# Changing a nanobody against a DUF2794 domain-containing protein

Our target is a DUF2794 domain-containing protein from Maricaulis: MQSLSPFAKRKPDPVMWNRRELDAILRVYGRFVAQGEWKDYAIDGLRTEAVFSIFRRASEVPMFTVVKTPADTNRQGQYKVIAMSGQILKRGNDLTQVMKVFEKKKFQVID

We start from this nanobody, numbered sequentially along its chain: QVQLVESGGGLVQAGGSLRLSCAASGRTSSLLTMGWFRQAQGKEREFVATIFLDVDATYYTNSVKGRFTISRDDATNTVYLQMNSLKPEDTAIYYCAAQRFGGNQRMGKAESYAYWGQGTQVTVSS

Here is the predicted structure of the unmutated complex.
């Protein structure tokens, strides 16, 4: 809730996660936290994308990132999950479906 | 727009227990997490525990894991920190803190917490 003067608005507003999107991420995140697999998070709003970063250890580089890029909605989809290697693990316009990448067996015991 | 009020601090013998409460009021629907930091005399404020308000996900710093339990009561917008097996090293001012929905957040970074209580003293004697 911000009232901006025309003179104060020199940069576009960042892309942010809305509540429904964060809820979808956190339902998955919460399970892995409860299992002790994921140790930290970061949430960032950037000029072209919103990022949820998932860390195995505090202060390390993220093990995974969940990214929303609204400009990609009419292309390969605005949501994606990226591994530390840079590999896109899953992409689409339905965040709940994209997050199901973490339901595969290989993520149930990752250390 | 959110006020946090801690209670439950006090003096306790080593091995004892205390339960801290943090009541949130105001625009509490804007909150992502509530949790606890602590600051011992002469030391930096450090992360203790946090809970996500939309899901049952909790985190603890290593030194309290297994001894402290964070929980919440949705009906009263209150978060609790149950502290068992207390040690003299747990002596500190305990601060309730909350991260807002939206913006940039990191779990252990105090600067990412938008709201803070005034603190409650916990003293653990030998």

Every structure and outcome here is a computed prediction about the interface, not a measurement.

## Trial 1: T33W/N104D

We begin with T33W in CDR1 and N104D in CDR3, and the pair scores far below the starting design, our first baseline. Originally, the binder's T33 just grazes target Y41, and N104 hydrogen-bonds to the backbone of target G45. The variant cannot be placed reliably on the target, so we cannot tell which change is responsible. We keep neither.

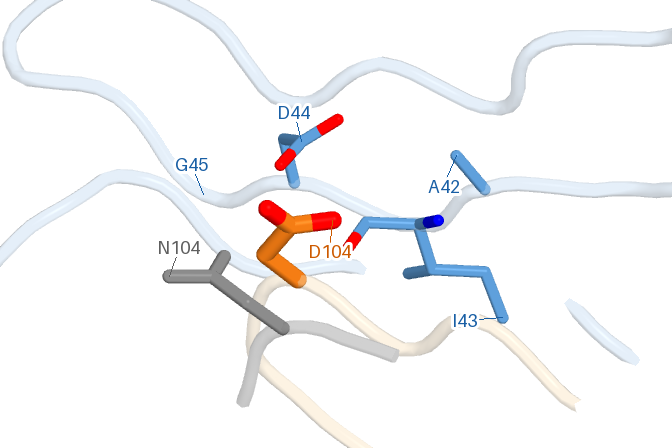
N104D laid onto the earlier pose near target A42, I43, D44 and G45, with the old side chain gray, the new one orange and target residues blue. Here and below, any dashes link polar atoms that lie close in one sampled model; only those that persist from model to model count as bonds in the text.

## Trial 2: N104S

With N104S alone, predicted affinity is about the same. The hydrogen bond to the backbone of target G45 gives way to one with target D44. One polar contact seems to stand in for another, and the baseline keeps N104.

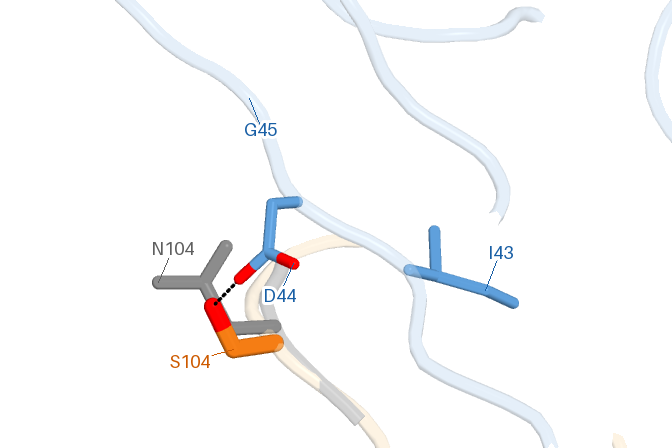
N104S beside target I43, D44 and G45.

## Trial 3: Q105F/K109R

Next comes Q105F/K109R in CDR3, and predicted binding is stronger. Position 105 keeps its backbone-to-backbone hydrogen bond with target I43, while its packing shifts from that residue to target Y41. K109 had no steady partner, but R109 forms a salt bridge with target E60.

Elsewhere, binder L31, L32 and R106 gain contacts with target R19, L26 and S59, respectively, while binder Y59 stops leaning on target Y29. The aromatic contact, the charge pair or both could account for the gain. This becomes the baseline.

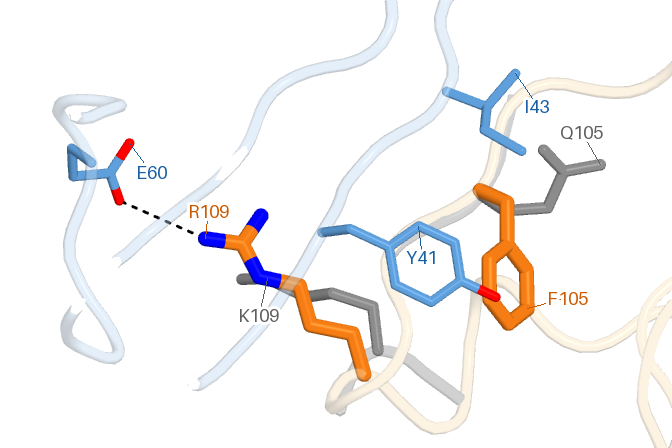
Q105F/K109R with target Y41, I43 and E60.

## Trial 4: A57N/G103F

A57N in CDR2, together with G103F in CDR3, is far inferior by the score. In the baseline, A57 only brushes target G30, and G103 does the same to target M16 and I43. A ring may be too bulky in place of that glycine, but without a trustworthy pose this is a guess. Both changes are dropped.

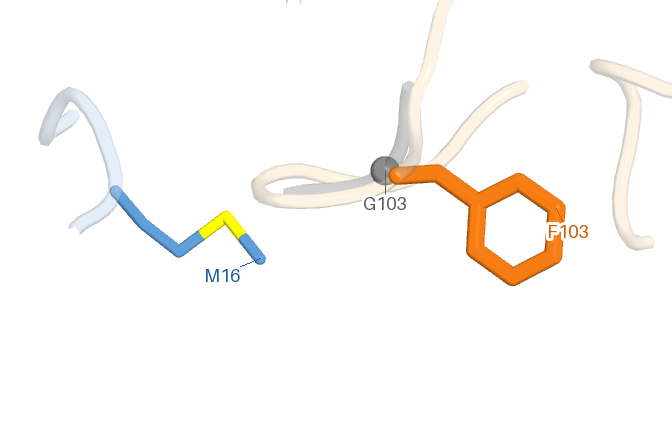
G103F near target M16.

## Trial 5: A57I

Now take A57I alone: predicted affinity is lower. Isoleucine does reach further than alanine, settling against target L26 and G30, and binder Y59 gains contacts with target Y29 and Y41. But binder L31, L32 and F52 lose theirs with target R19, L26 and Y29, respectively. The local gain may come at the expense of the wider fit, so A57 stays.

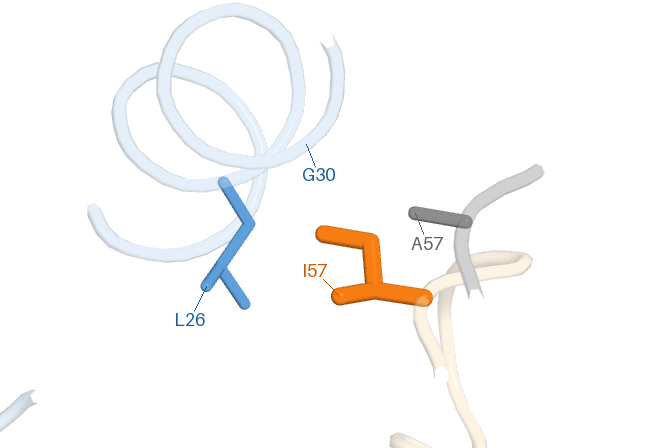
A57I with target L26 and G30.

## Trial 6: F52Y/Y59K

The CDR2 pair F52Y/Y59K scores below the baseline. Tyrosine at 52 meets target Y29 and Y41, just as phenylalanine did. At 59, packing against target V33 is replaced by a glancing contact with target K39. Giving up a hydrophobic contact and bringing two lysines together is a plausible cause, though the changes are not tested separately. We keep neither.

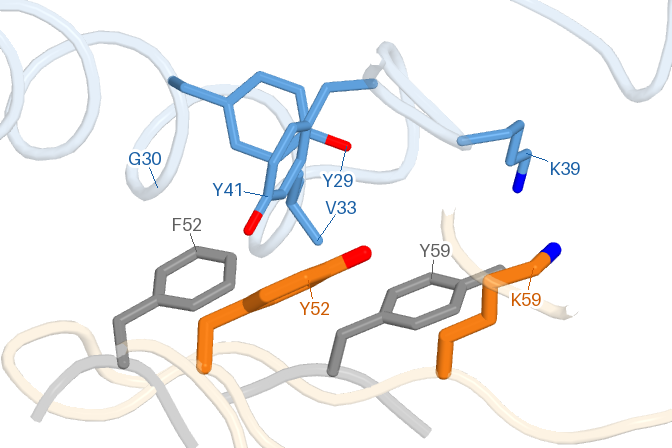
F52Y/Y59K among target Y29, V33, K39 and Y41.

## Trial 7: M107R

M107R, in CDR3, is expected to be a far weaker binder. Methionine lies against target D40 and Y41, and its backbone hydrogen-bonds to both. With arginine, no dependable pose emerges. Despite the nearby aspartate, this spot may need an uncharged side chain, and we retain M107.

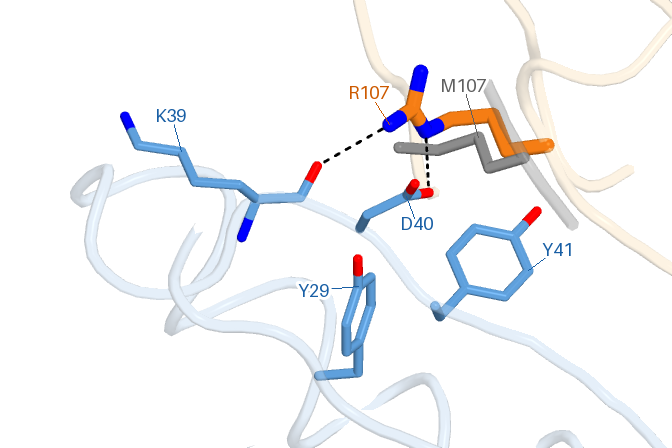
M107R near target Y29, K39, D40 and Y41.

## Trial 8: D54E/A57K

Back in CDR2, D54E/A57K gives much lower predicted affinity. Binder D54 forms a salt bridge with target R19 while sitting close to the negatively charged target D23. A longer acid might upset that balance, or lysine might crowd the target helix at G30. The variant's placement is too uncertain to decide, and the baseline stands.

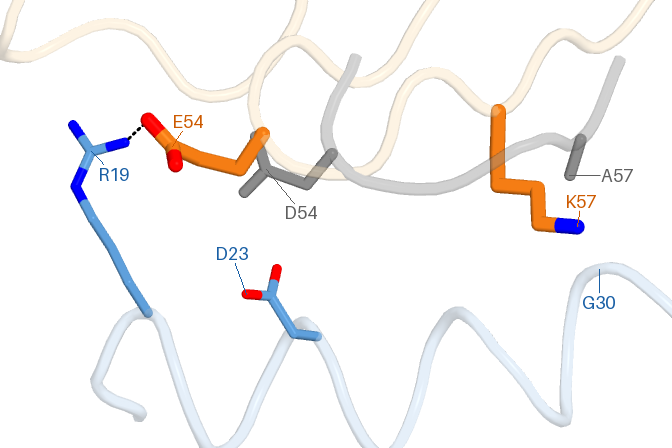
D54E/A57K with target R19, D23 and G30.

## Trial 9: S30M

S30M, in CDR1, scores far below the baseline. Both side chains merely skim target R19, so the local contact does not explain the drop. However, binder L31 loses its backbone hydrogen bond to that arginine, and binder L32 and F52 come away from target L26 and Y29. Perhaps methionine shifts the loop. We stay with serine.

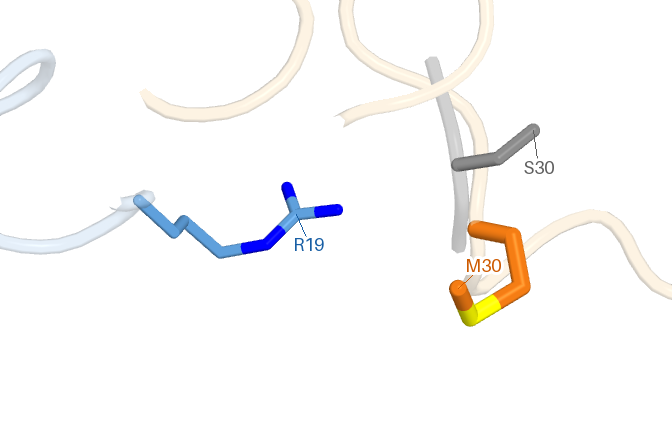
S30M beside target R19.

## Trial 10: G103D

With G103D in CDR3, predicted affinity is higher. Glycine lightly touched target M16 and I43, and aspartate only grazes the latter, so the contacts offer no explanation. We carry D103 into the baseline.

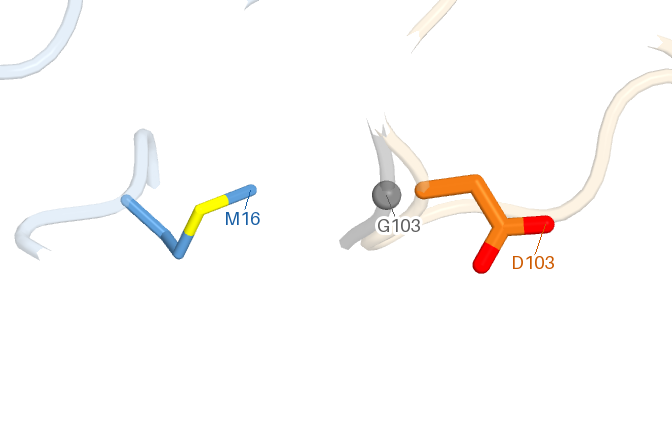
G103D near target M16.

## Trial 11: R106M

Further along CDR3, R106M makes predicted binding much weaker. Arginine forms a salt bridge with target D40, hydrogen-bonds to the backbone of target S59, and lies against target D40, A42 and F55. Methionine keeps only the packing against D40.

Neighboring contacts rearrange too, and binder F105 loses its backbone pairing with target I43. The site appears to need arginine's combination of reach and charge, so R106 remains.

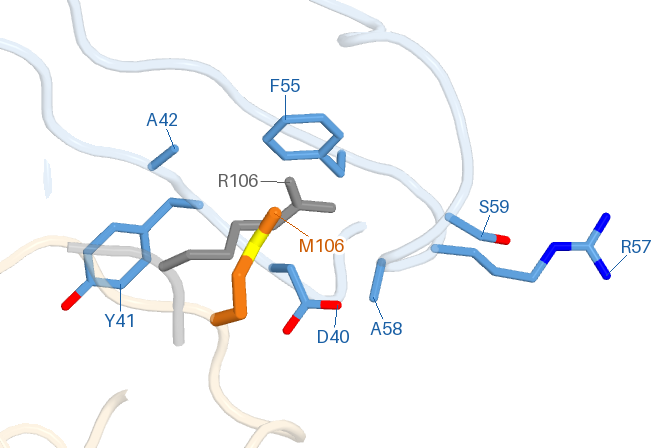
R106M among target D40, A42, F55 and S59.

## Trial 12: G108K

G108K, also in CDR3, is superior by the score. Lysine preserves glycine's backbone hydrogen bond to target D40, rests against that residue, and adds a hydrogen bond to the backbone of target K39. Meanwhile, binder N104 gains packing with target D44, and binder M107 loses it with target D40. A side chain here seems to extend the grip along the target strand, and K108 joins the baseline.

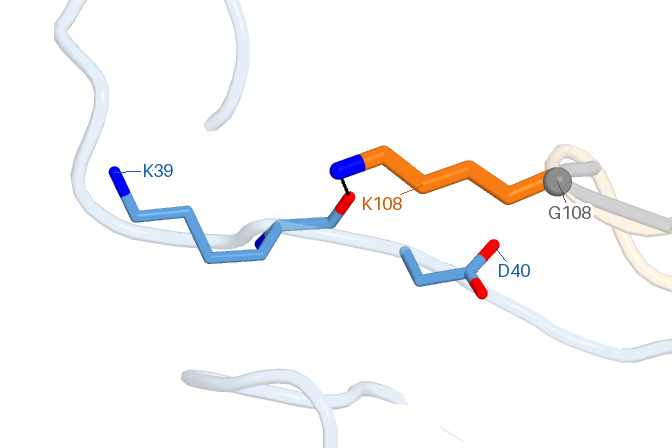
G108K with target K39 and D40.

## Trial 13: F105M/R109A

For F105M/R109A, predicted affinity is lower. M105 keeps the backbone pairing with target I43 and nestles against both it and target Y41, whereas A109 gives up the salt bridge to target E60. That lost charge pair is the likelier cause, although losing the ring could also matter. We keep F105 and R109.

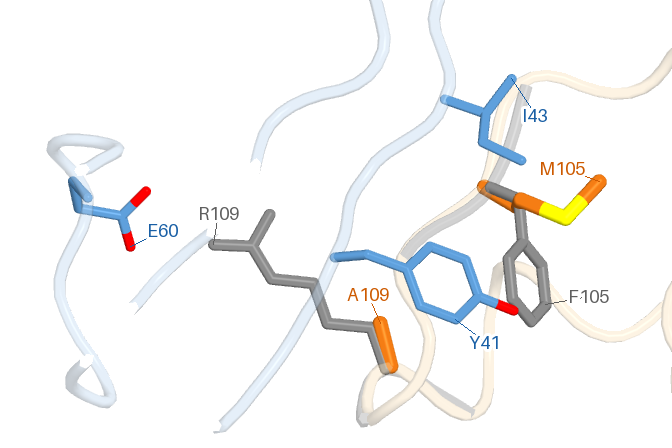
F105M/R109A with target Y41, I43 and E60.

## Trial 14: F101L

F101L, in CDR3, scores about level with the baseline. Phenylalanine touches target N18, R19 and L22, while leucine touches only R19. The ring's extra contacts apparently add little, but with no gain from the swap, F101 stays.

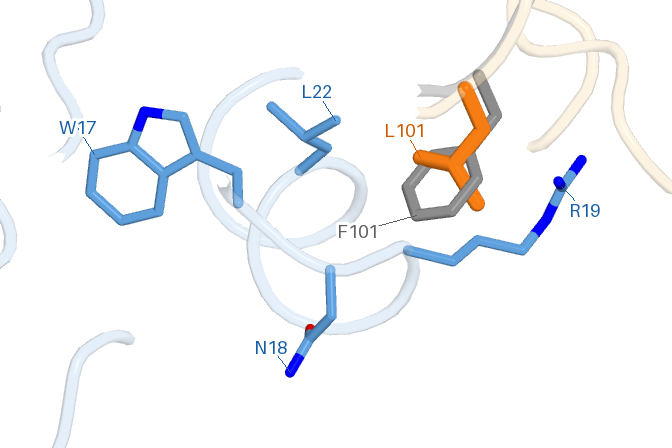
F101L beside target N18, R19 and L22.

## Trial 15: A57V/Y59T

The CDR2 variant A57V/Y59T is expected to be a stronger binder. Where alanine hardly reached target G30, valine sits against it and target L26. Threonine keeps tyrosine's contact with target V33 but lets go of target K39. Binder F52 trades target Y29 and Y41 for L22, binder D54 gains packing with target R19, and binder Q99 loses its hydrogen bond to target Y41.

Recall that isoleucine at 57 made the same contacts as valine, yet scored below its baseline. Valine's smaller size, the smaller neighbor at 59, or both may make the difference. We carry the pair forward.

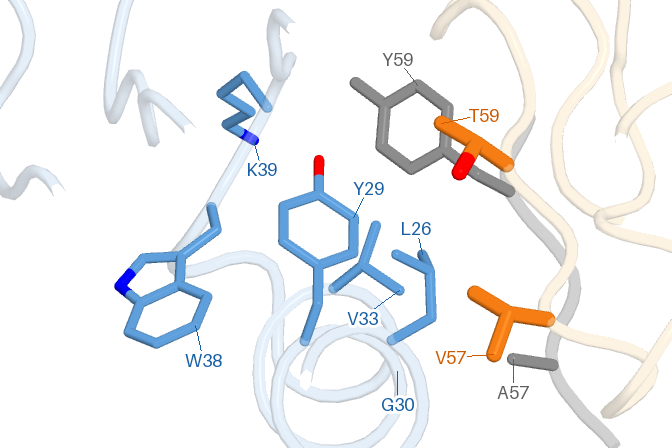
A57V/Y59T among target L26, G30, V33 and K39.

## Trial 16: M107F

With M107F, predicted binding is far weaker. The ring contacts target D40 and Y41, but methionine's backbone pairing with Y41 is gone, as is the backbone hydrogen bond from binder K108 to target D40. A rigid ring may push the loop off the strand. We keep M107.

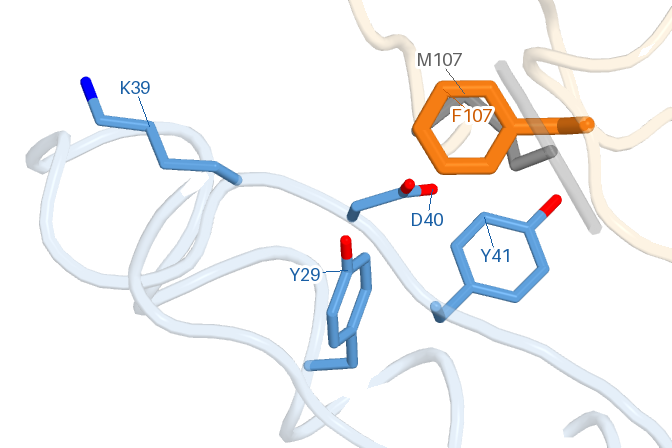
M107F near target Y29, K39, D40 and Y41.

## What this target wants from a binder

The best design overall carries A57V/Y59T/G103D/Q105F/G108K/K109R. It scores far above the start, and its interface is predicted with confidence.

Here is its sequence: QVQLVESGGGLVQAGGSLRLSCAASGRTSSLLTMGWFRQAQGKEREFVATIFLDVDVTTYTNSVKGRFTISRDDATNTVYLQMNSLKPEDTAIYYCAAQRFGDNFRMKRAESYAYWGQGTQVTVSS

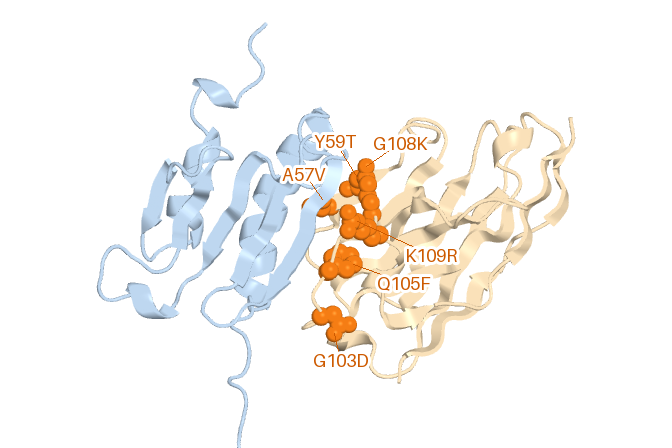
The whole final complex, with the target pale blue, the binder pale orange and side chains that differ from the start as orange spheres.

The predictions favor a CDR3 that runs along the target strand from K39 to G45, with binder positions 105 and 107 pairing backbone to backbone with target I43 and Y41. They favor phenylalanine at 105, though it was never tested alone, and flexible, uncharged methionine at 107. Around these belong long, positive side chains: R106, K108 and R109, facing target D40 and E60. Aspartate is preferred at 103 for unclear reasons, while 104 tolerates serine and 101 tolerates leucine.

Along the target helix, the predictions favor hydrophobic contact from binder F52 and V55, with modestly sized V57 and T59 together covering target L26, G30 and V33. Target R19 is held by the binder's acidic D54 and the backbones of S29 and L31.

They disfavor methionine at binder positions 30 and 106, arginine or phenylalanine at 107, and isoleucine at 57. Wherever those variants can be placed, a backbone hydrogen bond is lost, so the modelled lesson is to protect those bonds before adding side-chain contact.